# Shaping a nanobody against a bacterial VOC family protein

A tyrosine on a β-strand is the landmark of this site on the target, a bacterial VOC family protein. Around it lie further strand residues, a short loop and a helix carrying both nonpolar and charged side chains.

Target sequence: MLTISHIDHIVLTVRDIPVTLEFYARVLGMYAIQFNGKDGMKRVALTFGSQKINLHESGKEIKPSAENVIPGSVDLCLITEIELGQAMDYVRGCNVEIIDGPVERTGATGKLLSFYIRDPDLNLIEIANQI

Starting nanobody: QVQLVESGGGLVQPGGSLRLSCAASGSVSSFLTMGWYRQAPGEQRESVASMNIAGNTRYADSVKGRFTISRDNAKNTVALQMNSLKPEDTAVYYCHALPIETRELGDYWGQGTQVTVSS

In silico complex, binder last:
């Protein structure tokens, strides 16, 4: 029998790695890190909490990869402990449009209060408090 | 073309304080991360404290509560206030910065400043 406990990381395929790093660090408070891959090539990721997002540049994907690596095809929900109104104010101060919310949603462990933004590749990013 | 210059190291007694400063020279408008690493003789370089462009901080467990990182984005400077210093904090401290734009993935390091905690 196989049992999965949680997602460790995901991969985003992006048009421009520096642009994505800047956005996720500035707007979402994530940490950009640089590390060496097993082939000696430098790689980048965004870390937050005990999780990470690996980045691949569109057209230069590290194999094996997803079958259809299309920038902008991802829909993520991220939890913050910052009160949602304060989070929304901060995001607006970063000159990022809030495209929907605040709204209630059903999360993995209960209800969420959420708002939505787009990242540089127009991925859909839900930012939520657990309620 | 960017140089990081550290200052503020020195000799201090246990329980004392030091403040390290690092300034970036050159035409660099912003960094994703600025921070501090340290290396004692015979050991690997380890992360001590960092601050990302949004102002979020990270600290090594061994310094949490004693060290405080601060950053002045307008001047591209980062400082490390080190309180309640211990002999174990003795090391060369290096300023580190990860730039927003680089054609090659890479980062900048200072030359290092010695911190010695000894009676």
């Amino acid at each position: 029998m196989l049992t999965i406990s949680h997602i460790d990381h995901i991969v985003l395929t992006v048009r421009d790695i520096p642009v994505t790093l800047e956005f996720y660090a500035r707007v979402l408070g994530m940490y950009a890190i640089q590390f060496n891959g097993k082939d000696g090539m430098k790689r980048v990721a965004l870390t937050f909490g005990s999780q990470k997002i690996n980045l691949h540049e569109s057209g230069k994907e590290i194999k094996p990869s997803a079958e259809n690596v299309i920038p902008g095809s991802v829909d993520l929900c991220l939890i913050t402990e910052i009160e949602l109104g304060q989070a929304m104010d901060y995001v607006r101060g970063c000159n990022v449009e809030i495209i929907d919310g605040p709204v209630e949603r059903t999360g993995a462990t209960g209800k969420l209060l959420s708002f939505y933004i787009r990242d540089p590749d127009l991925n859909l990013i839900e930012i939520a408090n657990q309620i | 073309q960017v140089q990081l210059v550290e200052s503020g190291g020195g000799l201090v007694q246990p329980g004392g304080s030091l403040r390290l400063s690092c300034a970036a020279s050159g035409s660099v408008s912003s960094f994703l991360t600025m921070g501090w690493y340290r290396q004692a003789p015979g050991e690997q370089r380890e992360s001590v404290a960092s601050m990302n462009i949004a102002g979020n901080t990270r600290y090594a467990d061994s310094v949490k509560g004693r060290f405080t990182i601060s950053r002045d984005n307008a001047k591209n400077t980062v400082a490390l206030q080190m309180n309640s210093l211990k002999p174990e904090d003795t090391a060369v401290y290096y300023c580190h910065a990860l730039p927003i734009e680089t054609r090659e993935l890479g980062d900048y390091w200072g030359q290092g400043t010695q911190v010695t905690v000894s009676s």

Numbering is sequential along each chain and follows no antibody scheme. Initially, the binder's CDR2 surrounds that tyrosine, target Tyr31, while CDR1 and CDR3 lie across the helix and strands. All structures and outcomes here express a model's prediction, and none is a laboratory measurement. Each step alters the reference, the best design so far, and only improvements are carried forward.

## Leu98 to Gly and Thr102 to Ser

According to the prediction, the variant with Leu98 to Gly and Thr102 to Ser binds far worse than the reference. Binder Leu98 rests against target Ala32, whereas Thr102 only grazes target Pro18. The variant cannot be placed reliably. Losing the leucine's nonpolar bulk seems the likelier cause, although the pairing leaves this open.

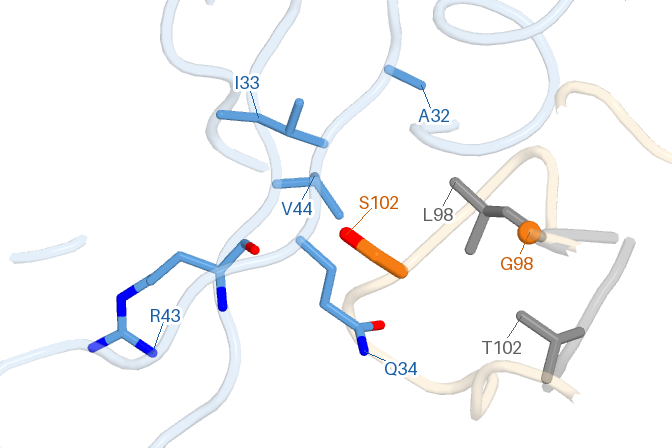
Leu98 to Gly and Thr102 to Ser near target Ala32, Ile33 and Gln34, with old side chains gray, new ones orange and target residues blue. Dashes in these pictures mark polar contacts in a single prediction; the text goes by what most predictions agree on, which may be fewer bonds.

## Leu32 to Val and Asn56 to Phe

Introducing Leu32 to Val and Asn56 to Phe is expected to lower binding sharply. In the reference, binder Leu32 nestles among target Leu21, Glu22 and Ala32, and the Asn56 backbone hydrogen-bonds to target Tyr31. No dependable complex emerges, perhaps because valine falls short or phenylalanine crowds its neighbours.

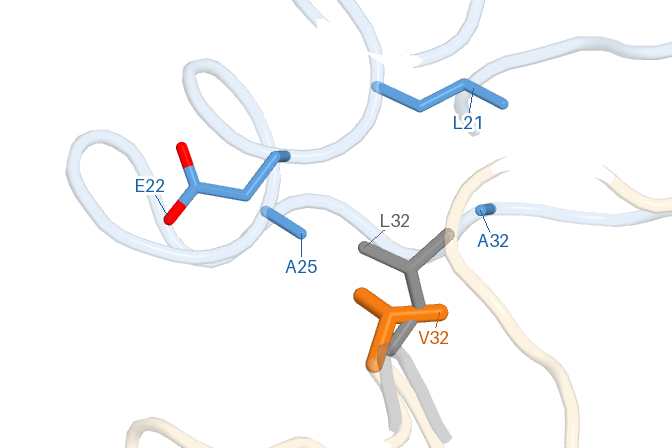
Leu32 to Val beside target Leu21, Glu22, Ala25 and Ala32.

## Asn56 to Arg and Arg58 to Lys

The binder bearing Asn56 to Arg and Arg58 to Lys greatly underperforms the reference in the model. Binder Arg58 lies against target Tyr31 and hydrogen-bonds to target Thr47. Lysine keeps the charge but lacks the flat guanidinium group suited to both roles. This may explain the variant's uncertain placement, though Arg56 could also contribute.

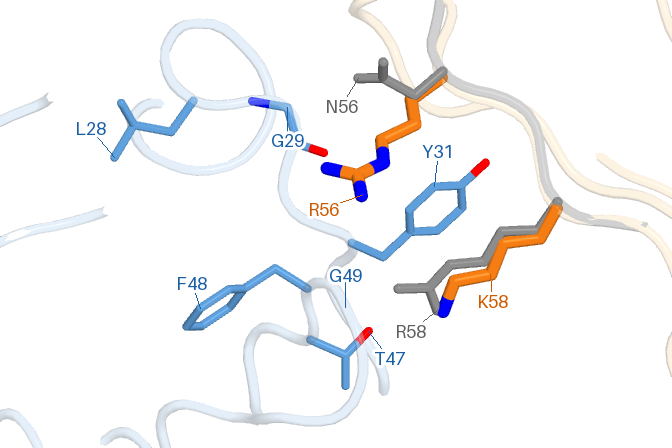
Asn56 to Arg and Arg58 to Lys near target Gly29, Tyr31 and Thr47.

## Asn52 to Asp and Arg58 to His

Per the model, Asn52 to Asp with Arg58 to His probably impairs recognition severely. Binder Asn52 hydrogen-bonds to the backbone of target Gly29 and Met30. Aspartate cannot donate such bonds, and histidine at 58 may not reach target Thr47. Either could explain why no convincing arrangement is found.

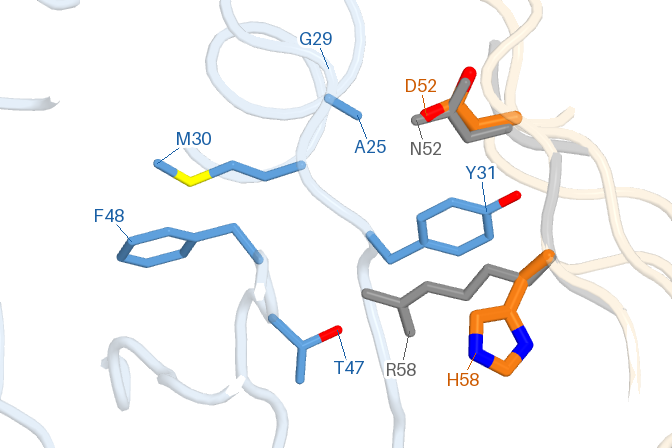
Asn52 to Asp and Arg58 to His around target Gly29, Met30, Tyr31 and Thr47.

## Arg103 to Gly and Asp107 to Asn

Arg103 to Gly with Asp107 to Asn greatly improves predicted binding, and both enter the reference. Where binder Asp107 merely brushes target Gln34, Asn107 hydrogen-bonds with its side chain and backbone, while binder Gly106 gives up its own bond there. An amide both donates and accepts, which plausibly suits glutamine. Position 103 has no lasting target contact before or after, but glycine might help by letting the loop relax.

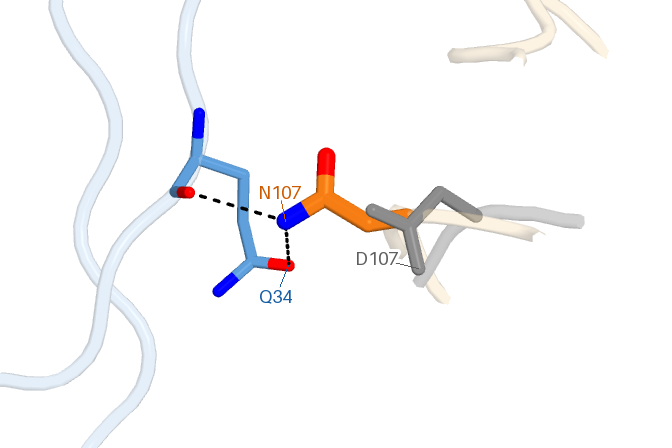
Asp107 to Asn beside target Gln34.

## Asn56 to Trp and Ile100 to Trp

The variant with Asn56 to Trp and Ile100 to Trp is predicted to bind much worse than the new reference. Binder Asn56 bonds through its backbone to target Tyr31, and Ile100 leans on target Glu22. Either indole may be too bulky, but the variant's position is too uncertain to tell.

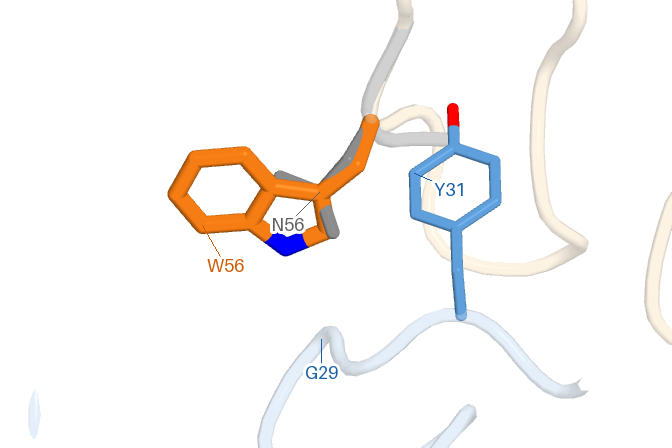
Asn56 to Trp near target Gly29 and Tyr31.

## Leu98 to Ser and Leu105 to Gly

Introducing Leu98 to Ser and Leu105 to Gly lowers computed binding steeply. In the reference, binder Leu98 covers target Ala32 and Ile33, while Leu105 meets target Pro18 and Leu21. The variant has no well-defined fit, consistent with stripping nonpolar surface from CDR3.

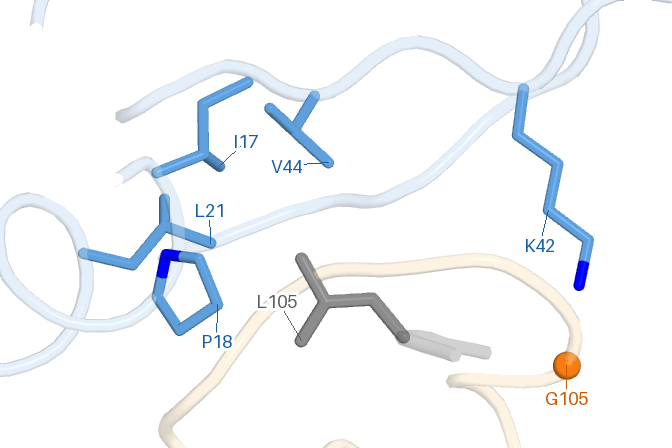
Leu105 to Gly among target Pro18, Leu21, Lys42 and Val44.

## Ser50 to Asp and Arg58 to Tyr

The binder bearing Ser50 to Asp and Arg58 to Tyr falls far below the reference in the prediction. Both original residues contact target Tyr31, and no trustworthy complex remains without them. Aspartate may bring an unwelcome charge beside the ring, and tyrosine may not reproduce arginine's bonding to target Thr47.

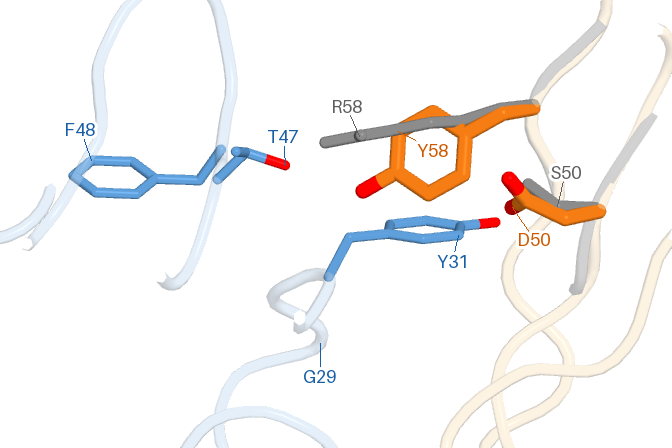
Ser50 to Asp and Arg58 to Tyr near target Tyr31, Thr47 and Phe48.

## Ser50 to Val

Per the model, Ser50 to Val probably enhances recognition, and it is kept. Binder position 50 trades a backbone hydrogen bond to target Tyr31 for packing against it. Binder Asn56 also settles against that tyrosine, although Asn107 loses its bond to the backbone of target Gln34. As a lone substitution, valine earns the credit, presumably by giving the ring a small nonpolar partner.

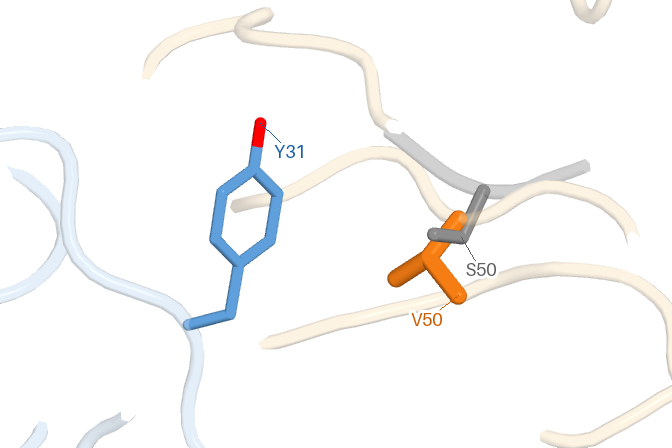
Ser50 to Val beside target Tyr31.

## Arg58 to Gly and Leu98 to Gly

Arg58 to Gly with Leu98 to Gly drastically weakens modelled binding. The substitutions remove the side chains that meet target Tyr31 and Thr47 in one place and target Ala32 and Ile33 in another. The binder has no reliable placement, and the two losses cannot be weighed separately.

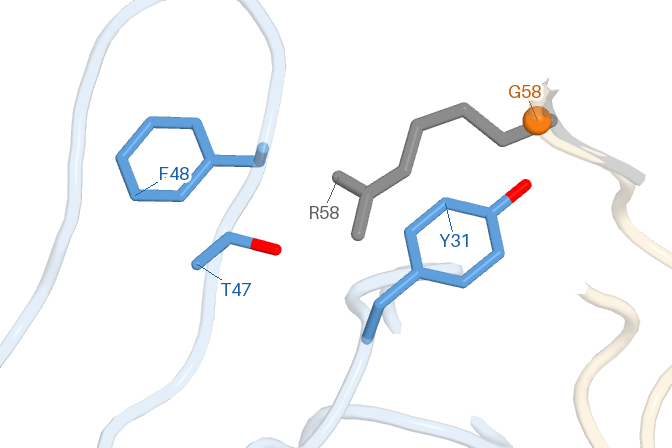
Arg58 to Gly near target Tyr31, Thr47 and Phe48.

## Arg58 to Gln and Leu105 to His

According to the prediction, the variant with Arg58 to Gln and Leu105 to His binds worse than the reference. Binder Gln58 still lies on target Tyr31 but lacks the bond to Thr47. His105 abandons the leucine's contacts with target Leu21 and Gln34 and only skims Lys42. New bonds from binder Thr33 and Asn107 to the target backbone apparently do not compensate.

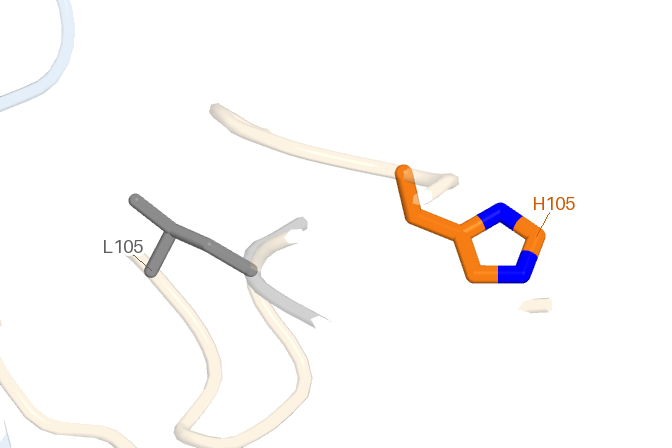
Leu105 to His, with no target residue near enough to be drawn.

## Thr33 to Leu and Leu105 to Gln

Introducing Thr33 to Leu and Leu105 to Gln is expected to reduce binding greatly. Binder Thr33 sits against target Ala32, and Leu105 against target Leu21 and Gln34. The variant yields no credible complex, possibly because leucine overfills position 33 or polar glutamine suits target Leu21 poorly.

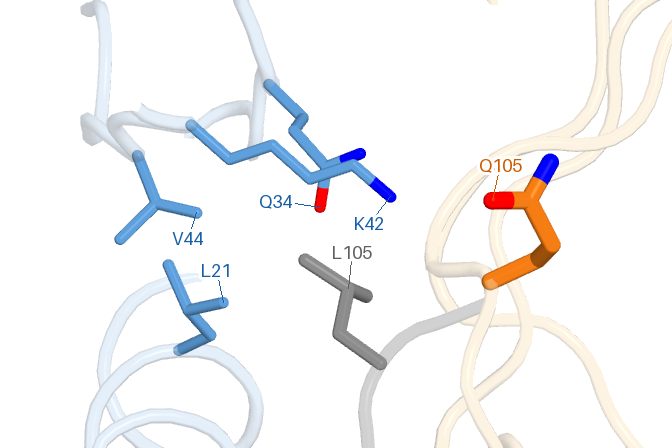
Leu105 to Gln among target Leu21, Gln34, Lys42 and Val44.

## Ala54 to Pro

The binder bearing Ala54 to Pro underperforms the reference in the model. Proline keeps alanine's contact with target Arg26 and adds Ala25, and binder Leu105 gains target Val44, but binder Asn56 stops packing against target Tyr31. Proline's constrained backbone may disturb CDR2 enough to outweigh the added contact.

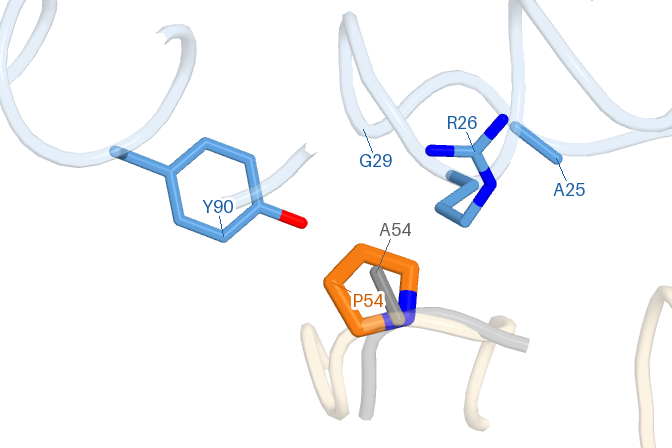
Ala54 to Pro near target Ala25, Arg26, Gly29 and Tyr90.

## Asn56 to Leu and Thr102 to Arg

In the model's view, Asn56 to Leu with Thr102 to Arg probably enhances recognition, and both are carried forward. Binder position 56 shifts its packing from target Tyr31 to Gly29, whose lack of a side chain may let leucine approach closely. Binder Asn52 moves a hydrogen bond from the backbone of target Gly29 to that of Ala25. Neither residue at 102 holds a steady contact, so any contribution there is unexplained.

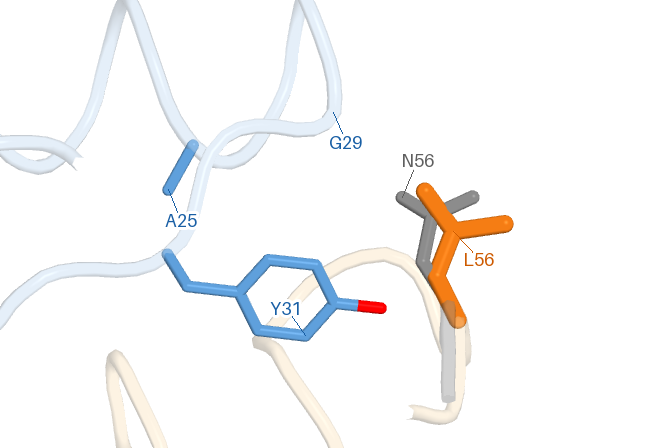
Asn56 to Leu near target Ala25, Gly29 and Tyr31.

## Leu56 to Lys and Leu98 to Ile

Leu56 to Lys with Leu98 to Ile greatly weakens predicted binding. Binder Lys56 touches target Tyr31 as well as Gly29, while Ile98 keeps target Ala32 but loses Ile33. Binder Leu105 and Gly106 gain contacts with target Gln34. The new charge or the altered branching may be costly, but the contacts hardly explain so large a fall.

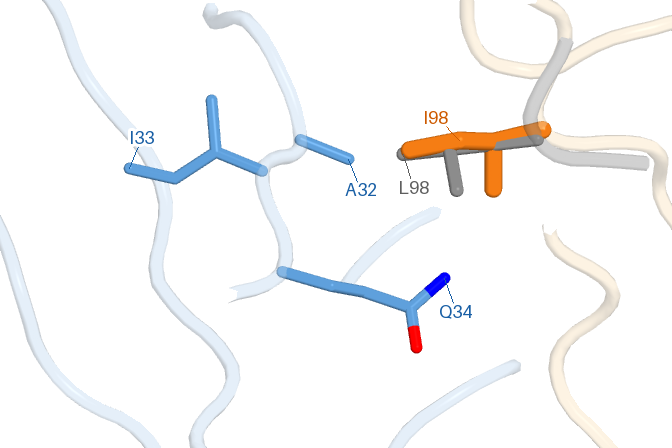
Leu98 to Ile beside target Ala32, Ile33 and Gln34.

## The resulting design and the target's preferences

The best design combines Ser50 to Val, Asn56 to Leu, Thr102 to Arg, Arg103 to Gly and Asp107 to Asn. Its interface is confidently modelled, and it is predicted to bind far better than the start.

Final nanobody: QVQLVESGGGLVQPGGSLRLSCAASGSVSSFLTMGWYRQAPGEQRESVAVMNIAGLTRYADSVKGRFTISRDNAKNTVALQMNSLKPEDTAVYYCHALPIERGELGNYWGQGTQVTVSS

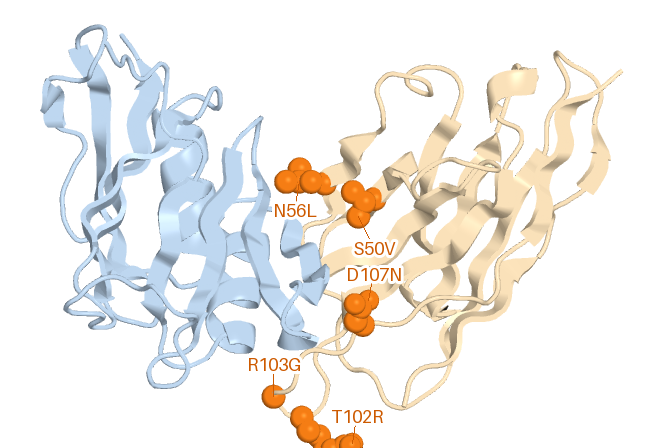
The whole final complex, with the target pale blue, the binder pale orange and the substituted side chains as orange spheres.

The predictions favor a CDR2 that encloses target Tyr31 with a small nonpolar residue at 50, an asparagine at 52 bonding to the target backbone, and an arginine at 58 reaching target Thr47. Leucine at 56 covers target Gly29. Binder Leu32, Ile53, Ile100 and Leu105 supply aliphatic contact along the helix, Leu98 spans target Ala32 and Ile33, and a neutral amide at 107 meets target Gln34, by packing in the final design. The gains involving 56 and 107 remain shared with Arg102 and Gly103, respectively.

The predictions disfavor proline at 54 and every tested variant that replaces binder Arg58, Leu98 or Leu105, or puts an aromatic or positively charged residue at 56. Apart from the proline, these cautions rest on paired substitutions, so they describe recurring patterns whose individual causes are not isolated.